# Side chains at a nanobody interface with a glycerophosphodiester phosphodiesterase

The target was a glycerophosphodiester phosphodiesterase from Bacteroides thetaiotaomicron. The site addressed by the binder, a nanobody (VHH), combined loops with parts of helices and strands, and it offered aromatic side chains interspersed with polar and charged groups.

Target sequence: MDRLANLIVSRRGKQKKESHQTKVIAHRGFWNTPGSAQNSLAALVKADSIGCYGSEFDVWLTADDELMLNHDGWHDGYSLEKTSSDVLRTLKLSNGENMPTLEQFLDKAKKLKIHLILEMKPLSTPERETKAVEMILKLVEEKKLTHRVEYISFSRHVMCEFIRLAPPKTPILYLGQDISPKELKQLGATGADYNYWAYHKNPDWLKDLENSGMTSNVWTVNIPSEMQWCIDNGFDLITTDAPTAFLGL

Starting nanobody: EVQLVESGGGLVQPGGSLRLSCAASGFTVSDNQMAWYRQAPGKGRELVAGIADGDFTGYADSVKGRFTISRDNAKNTLYLQMNSLRPEDTAVYYCAATTTSTGSRNFWMHWGQGTLVTVSS

Predicted complex (target, then binder):
């Protein structure tokens, strides 16, 4: 029995199943395969190679104002926000790569077709968050990748700064889960990127997003039966650590 | 090998408190989505509380304000603090995690054996 079966309350999922449109985002890239690591260049390349819609990655601003990739705010005992990029660049990912800068990552992405799902991590002050948003948007434009980048954050301030500063029609989704779809639309966000519990607790939210013309993304969905449930209910995007399982459906 | 071992269940009077623990091995608690489920006699298993990335927590409406999920990454342990217990909270409580297993890169939900909570007037 599917453990999400008690959450399925809508006939809509079955109707949409006949022409399913749900797309997959590789969470921290396609990291769970030989030669890869979370937030690595290899994870991006491998996500592209298997045909994911997008590859998600996490961005921090370092002590010396460099944009660097890592999921956690620390690595090998070093705080990303409080450490110089000269040190951080020497740290090894589990596949042997050095921790990448955003610039290195975007340079690799230019050779690929996959969409880039950029999570800007909350930082210690709103001023640092604004600086990071400005630097990110400038770098993405310089690399000519504006049309391929979507932005997500748990920080309401980061979300609002992307809304204010990004080019028109830029996809901007909120991760924080404490704002209803109606409030998100009023703020100018283009979608919600919520954990499945938010949708379970608020069963009308998926329909509210659709009716508002907003994108729905659900995370982190790693089990095939749960992926199928999301497809049946008409989610636009699934974020997963198991993209090959999704693609084999 | 992934293992989840619950403890802390028992008999308690209505209005009482219990703290459940789930010791995890074979994976890192902070890296994975985890939850508490419960199953009352003759009922299906239901989600009670969950914890995910960024320590985001979610609760079933029936327990919100009374139960608190948390984890201690240093002890690799998940907790459920249950306050203001009611007879309808009587159930076997299960710790669950979504992760891989030894020899597989596929994810599935792993379950503990459960711990019984009885709230009896």
């Amino acid at each position: 029995m599917d453990r999400l079966a008690n959450l399925i309350v809508s006939r809509r999922g079955k109707q949409k199943k006949e022409s399913h449109q749900t797309k997959v985002i590789a969470h921290r890239g396609f990291w769970n395969t030989p030669g890869s690591a979370q937030n690595s260049l290899a994870a991006l390349v491998k996500a592209d190679s298997i045909g994911c819609y997008g590859s998600e990655f996490d961005v921090w601003l370092t002590a010396d104002d460099e944009l660097m990739l890592n999921h956690d705010g620390w690595h090998d005992g070093y705080s990303l926000e409080k450490t110089s990029s000269d040190v951080l660049r020497t740290l090894k990912l589990s596949n042997g790569e050095n921790m990448p800068t955003l610039e290195q990552f975007l340079d690799k992405a230019k050779k690929l077709k996959i969409h880039l799902i950029l999570e800007m991590k909350p930082l210690s002050t709103p001023e640092r968050e604004t600086k990071a948003v400005e630097m990110i948007l400038k770098l993405v434009e310089e690399k000519k990748l504006t049309h391929r980048v979507e932005y997500i954050s748990f920080s309401r301030h980061v979300m609002c700064e992307f809304i204010r500063l990004a080019p028109p029609k830029t996809p901007i989704l909120y991760l924080g889960q404490d704002i209803s779809p109606k409030e998100l639309k009023q703020l100018g966000a283009t979608g919600a990127d919520y954990n499945y519990w938010a949708y379970h607790k608020n069963p009308d939210w998926l329909k509210d997003l659709e009716n508002s013309g907003m994108t729905s993304n659900v995370w982190t969905v790693n089990i095939p039966s749960e992926m199928q449930w999301c497809i049946d209910n008409g989610f636009d995007l699934i974020t997963t650590d198991a993209p090959t399982a999704f693609l084999g459906l | 090998e992934v293992q989840l071992v619950e403890s802390g269940g028992g008999l308690v009077q209505p209005g009482g408190s219990l703290r459940l623990s789930c010791a995890a091995s074979g994976f890192t608690v902070s890296d994975n989505q985890m939850a508490w489920y419960r199953q009352a006699p003759g009922k299906g298993r239901e989600l009670v509380a969950g914890i995910a990335d960024g320590d985001f927590t979610g609760y079933a409406d029936s327990v919100k304000g009374r139960f608190t999920i948390s984890r201690d990454n240093a002890k690799n342990t998940l907790y459920l603090q249950m306050n203001s217990l009611r007879p309808e909270d009587t159930a076997v409580y299960y710790c669950a995690a979504t992760t891989t297993s030894t020899g597989s890169r596929n994810f599935w939900m792993h379950w503990g054996q459960g711990t019984l909570v009885t709230v009896s007037s």

Residues were numbered sequentially along each chain, without an antibody numbering scheme. Nothing was measured: the complexes were predicted, and each effect on binding was inferred from the computed interface. Each candidate made one swap in the parent, meaning the best design up to that point.

In the starting model, all three of the binder's recognition loops met the target. In CDR1, Q33 hydrogen-bonded to the backbone of target T220. In CDR2, D53 formed a salt bridge with target R28, while A52 and F56 joined framework residue L47 around target W197. CDR3 placed T98 against target I223, R105 along target N32 and T33, F107 beside target W31, and M109 against target R3.

## The aromatic pair in CDR3

The swap F107G was predicted to be very harmful. In the parent, the binder's phenylalanine ring lay against target loop residues W31, N222, D241 and A242. With glycine there, the nanobody could not be placed reliably on the target. Glycine removes the entire side chain and loosens the backbone, so lost packing was a likely cause, perhaps compounded by a more mobile loop. The parent was kept.

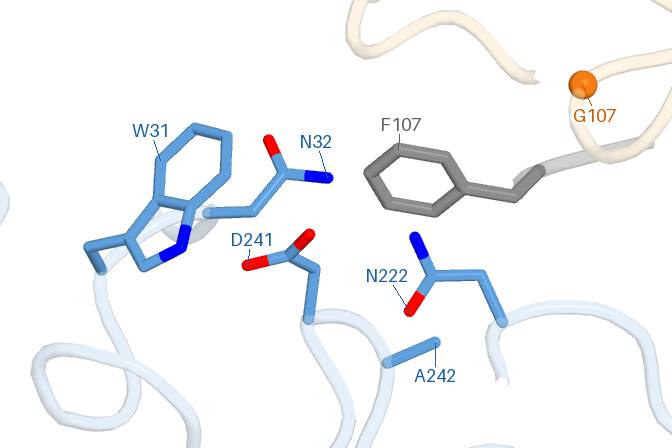
F107G is laid onto the parent's pose, with the old side chain in gray, the new residue in orange and target W31, N222, D241 and A242 in blue. Each close-up shows one of several predicted models, with close polar atoms joined by dashes; the text counts only contacts that most of the models share.

At the neighbouring position, W108L came out ahead in the prediction. The binder's tryptophan had only grazed target I223, and the leucine made no consistent contact with the target. The gains appeared elsewhere: the backbone of binder T57 hydrogen-bonded to target Q177, and binder R105 came to rest against target P34. The contacts at position 108 did not themselves explain the result, although removing a bulky ring may have let nearby residues settle. This candidate became the parent, and L108 was carried forward.

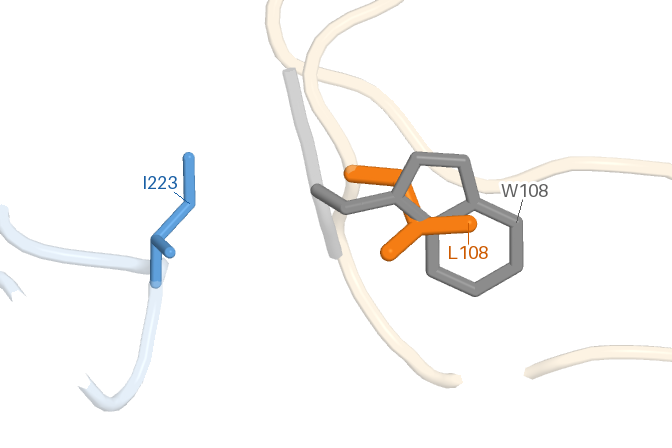
W108L is shown beside target I223.

## CDR2 and CDR3 at the target's strands and loops

Computed binding went down sharply with D53I. In the new parent, this CDR2 aspartate hydrogen-bonded to target H27, formed a salt bridge with target R28 and leaned against target W219. The candidate gave no dependable pose from which to read new contacts. Isoleucine has neither a charge nor side-chain hydrogen-bonding groups, so it probably left the polar partners unsatisfied.

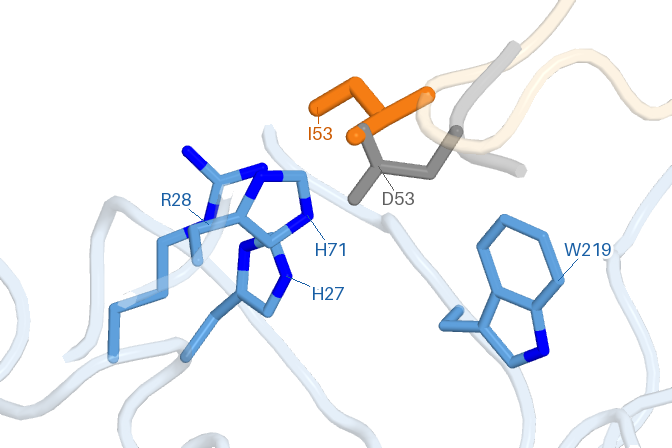
D53I is overlaid on the parent's pose near target H27, R28, H71 and W219.

With F107H, the modelled interface deteriorated severely. The binder's phenylalanine had still contacted target W31, N222, D241 and A242, whereas the histidine candidate had no well-defined placement. Histidine retains a flat aromatic ring, but one that is smaller, more polar and more costly to remove from water. This suggested that a ring alone was insufficient, and that its size or hydrophobicity mattered.

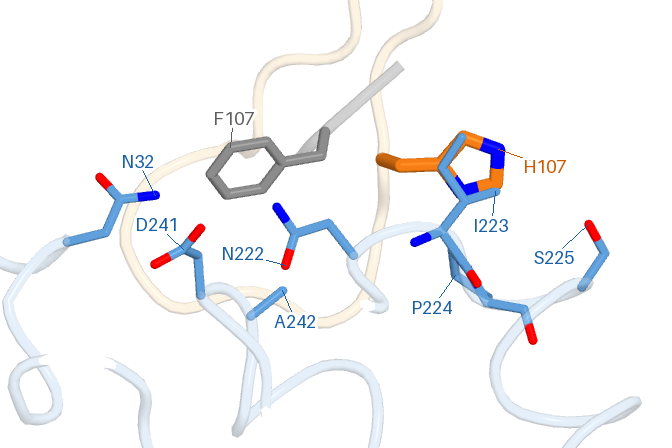
F107H appears on the parent's pose with target N32, N222, I223, D241 and A242.

The D53F candidate fell far behind the parent in the prediction. In principle, a phenylalanine could have stacked on target W219, which the aspartate had touched, but no trustworthy arrangement of the complex emerged. The ring could not reproduce the polar bonds to target H27 and R28, and its bulk may have added crowding. An aromatic neighbour on the target was evidently not enough to make this a good place for phenylalanine.

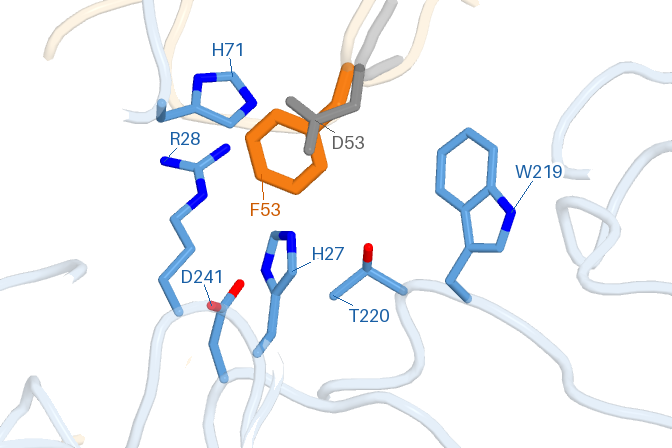
D53F is placed on the parent's pose among target H27, R28, H71, W219, T220 and D241.

In CDR3, T98P caused a large drop in computed binding. The binder's threonine had rested against target I223, and with proline the docking became uncertain. Proline restricts backbone geometry and lacks the amide hydrogen used to pair strands. At the base of CDR3 it may therefore have disturbed the whole loop, although this candidate could not separate such an effect from loss of the threonine contact.

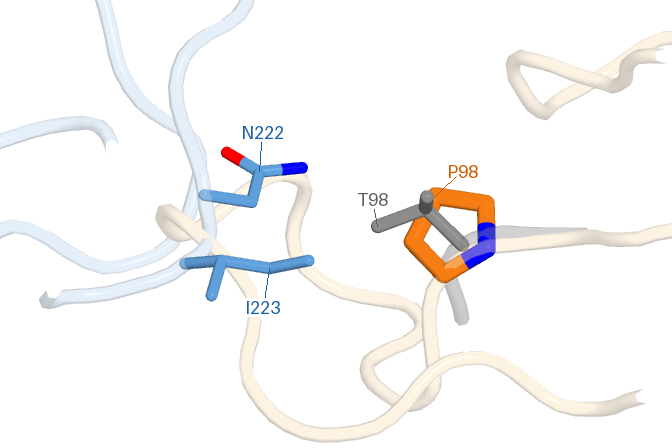
T98P is superimposed on the parent's pose next to target N222 and I223.

F107D was predicted to do great harm. It replaced the binder's ring, which had covered target W31 and A242, with a short, negatively charged side chain, and the model no longer settled on a binding mode. Burying a carboxylate is costly without polar partners to compensate. Target D241, which the phenylalanine had also touched, could have added repulsion between like charges.

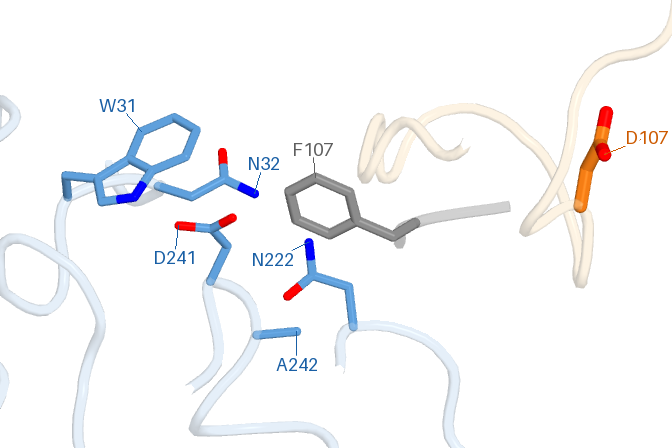
F107D is drawn on the parent's pose with target W31, N32, N222, D241 and A242.

## The surface around target W197

G50R came out behind in the prediction. The parent's glycine, at the start of CDR2, had made only glancing contact with target W197, whereas the arginine lay against that residue. Binder F56 also gained contact with target F154, but the hydrogen bond from the backbone of binder T57 to target Q177 disappeared. Accommodating a long, charged side chain may have cost more than the added packing returned. New contacts thus did not guarantee a better modelled interface, and G50 stayed.

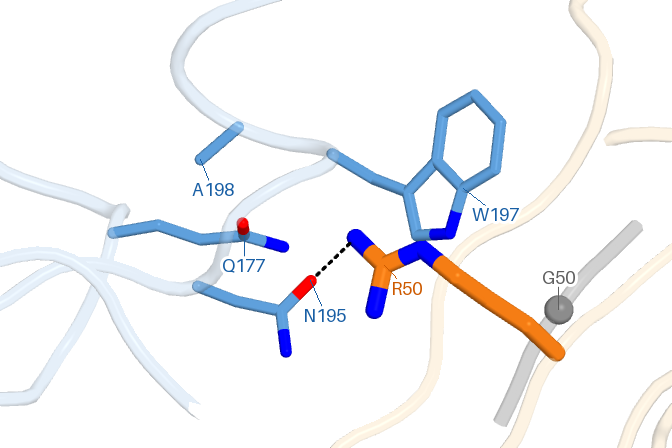
G50R is shown with target Q177, N195, W197 and A198.

## Around target W219, T220 and N222

The modelled interface became much worse with F107T. Where the binder's phenylalanine had spanned target W31, N222, D241 and A242, threonine yielded no reliable complex. Its short, branched side chain carries a methyl group and a hydroxyl, and presumably offered too little reach and nonpolar surface. Like glycine, histidine and aspartate, it was both smaller and less hydrophobic than the residue it replaced.

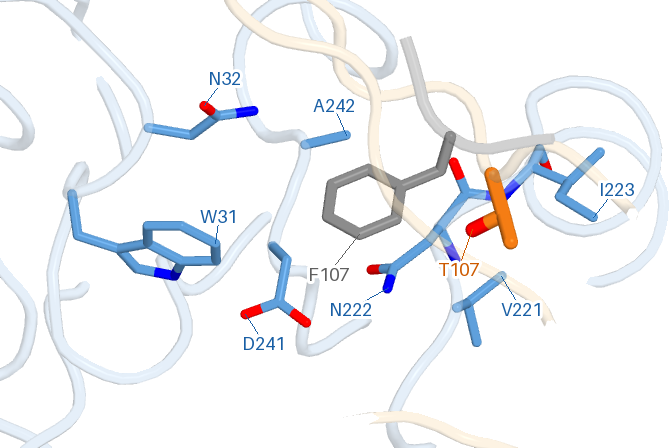
F107T is laid onto the parent's pose near target W31, N222, I223, D241 and A242.

In CDR1, Q33I sent computed binding steeply down. The binder's glutamine had both touched target T220 and hydrogen-bonded to its backbone, while the isoleucine candidate could not be positioned with confidence. A backbone polar group still needs a partner when an interface covers it. Isoleucine could not supply one, which was a plausible reason for the decline.

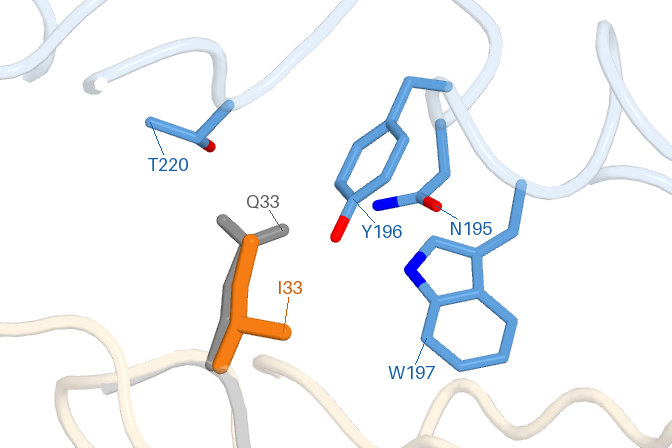
Q33I is overlaid on the parent's pose beside target N195, Y196, W197 and T220.

For D53G, the prediction was strongly unfavorable. The swap removed the binder side chain that had met target H27, R28 and W219, and it left the pose unresolved. Because glycine adds no bulk, crowding could not be the common explanation for the results at this position. The aspartate more likely supplied something useful, such as its polar bonding.

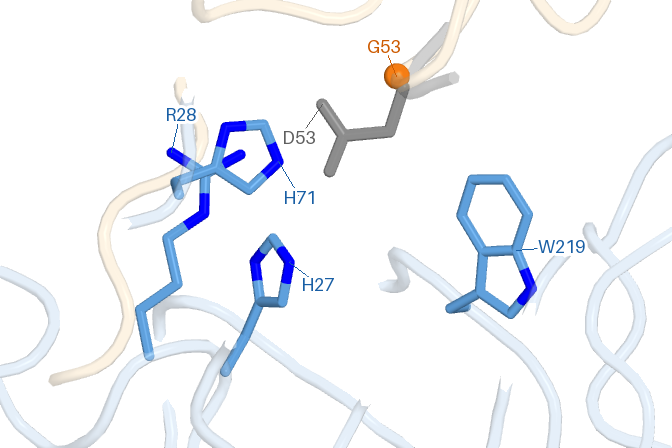
D53G appears on the parent's pose with target H27, R28, H71 and W219.

Q33L trailed the parent by a wide margin in the prediction. Leucine is close to glutamine in size and, unlike isoleucine, does not branch next to the backbone, yet it too gave no credible placement. Both replacements lacked the amide with which binder Q33 had bonded to the backbone of target T220. Together they pointed more toward a need for hydrogen bonding than toward a problem with branching.

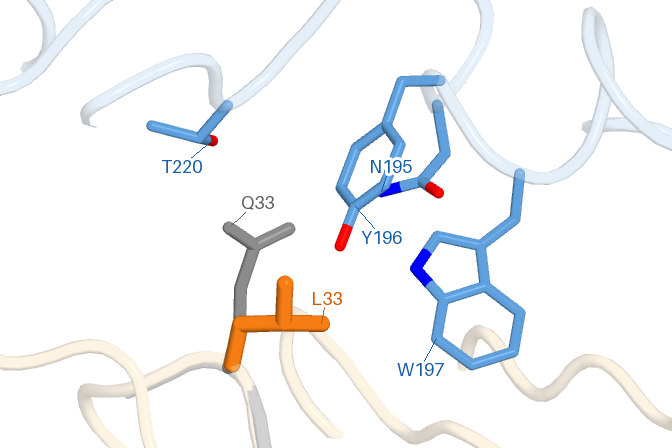
Q33L is drawn on the parent's pose near target N195, Y196, W197 and T220.

F107G, this time made in the parent carrying L108, again lowered computed binding drastically. The binder lost the ring that had met target W31, N222, D241 and A242, and its position on the target was once more uncertain. The dependence on F107 therefore held with either tryptophan or leucine beside it.

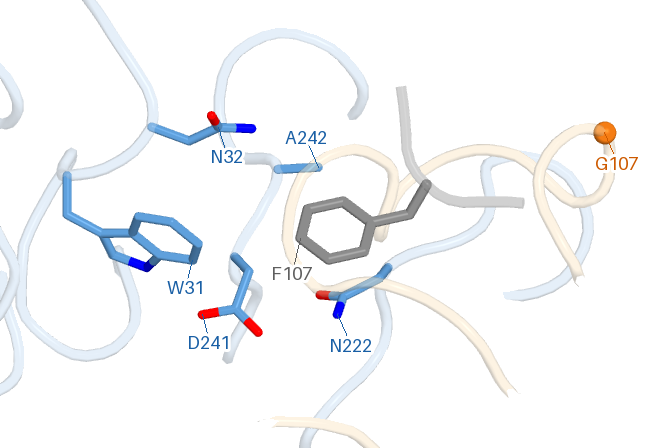
F107G is superimposed on the parent's pose among target W31, N32, N222, D241 and A242.

The swap D53L was predicted to be highly damaging. Leucine branches at the same point as aspartate, but it ends in methyl groups where the binder's carboxylate had engaged target H27 and R28. No convincing pose was obtained. A roughly similar shape apparently could not stand in for polar chemistry, and the parent remained the design carrying only W108L.

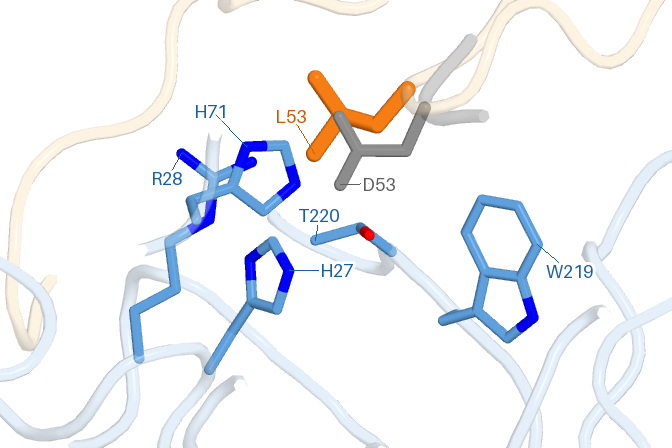
D53L is placed on the parent's pose with target H27, R28, H71, W219 and T220.

## CDR3 along the loop containing target N32

With R105G, the modelled interface improved. The binder's arginine had lain along target N32, T33 and P34 while its backbone hydrogen-bonded to N32. Glycine gave up the side-chain packing but held target N32 through a backbone-to-backbone hydrogen bond, and the nanobody shifted on the target. Binder Q33 gained hydrogen bonds to target R3 and Y196, as well as packing against Y196.

The shift also had costs. The salt bridges from binder D53 to target R28 and from binder D61 to target K201 were lost, as was the bond from the backbone of binder T57 to target Q177. The small, flexible glycine may have allowed a better overall fit, although no single contact could be credited. The swap was kept.

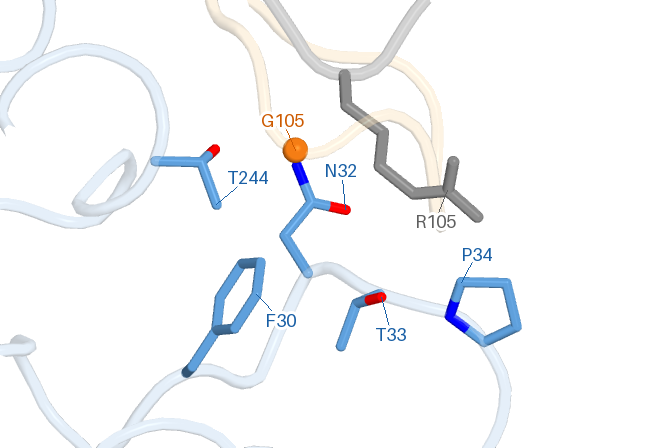
R105G is shown beside target F30, N32, T33, P34 and T244.

## The interface as a whole

The best design of the series carried W108L and R105G. It came out far ahead of the start in the prediction, and its interface was modelled with confidence.

Final nanobody: EVQLVESGGGLVQPGGSLRLSCAASGFTVSDNQMAWYRQAPGKGRELVAGIADGDFTGYADSVKGRFTISRDNAKNTLYLQMNSLRPEDTAVYYCAATTTSTGSGNFLMHWGQGTLVTVSS

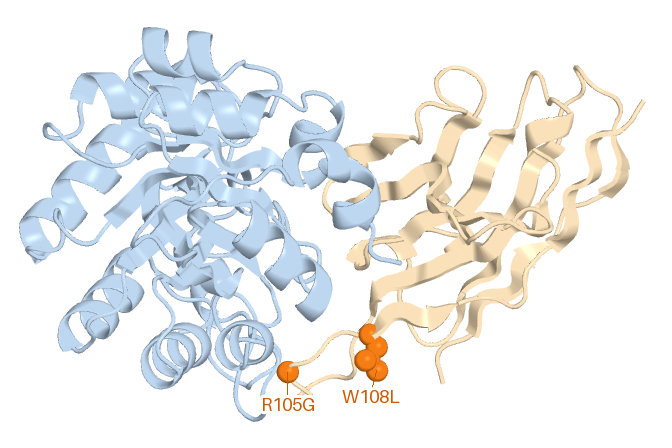
The whole final complex is shown with the target in pale blue, the binder in pale orange and the W108L and R105G positions as orange spheres.

The predictions favored a large hydrophobic ring at binder position 107, set against target W31, N222, D241 and A242. They also favored glutamine at position 33 and aspartate at position 53, both able to form hydrogen bonds. In the final model, Q33 bonded to target R3, Y196 and the T220 backbone, while D53 bonded to target T220 and touched W219. The salt bridge to target R28 was therefore dispensable in that pose, and whether position 53 needed a charge or simply polarity remained untested.

Around these positions, binder F56 lay against target F154, Q177, N195 and W219, binder L47 met target R3, L7 and W197, and binder T98 and M109 covered target I223. Binder T100, G103 and G105 hydrogen-bonded to target N32, and the backbones of binder T57 and Y59 reached target K201 and H200, respectively. Most of these residues were never varied, so their importance was suggested by the model alone.

Against this target, the predictions preferred glycine to arginine at binder positions 50 and 105, and leucine to tryptophan at 108. They argued against proline at 98, against nonpolar replacements at 33 or 53, and against trading F107 for a smaller or more polar residue.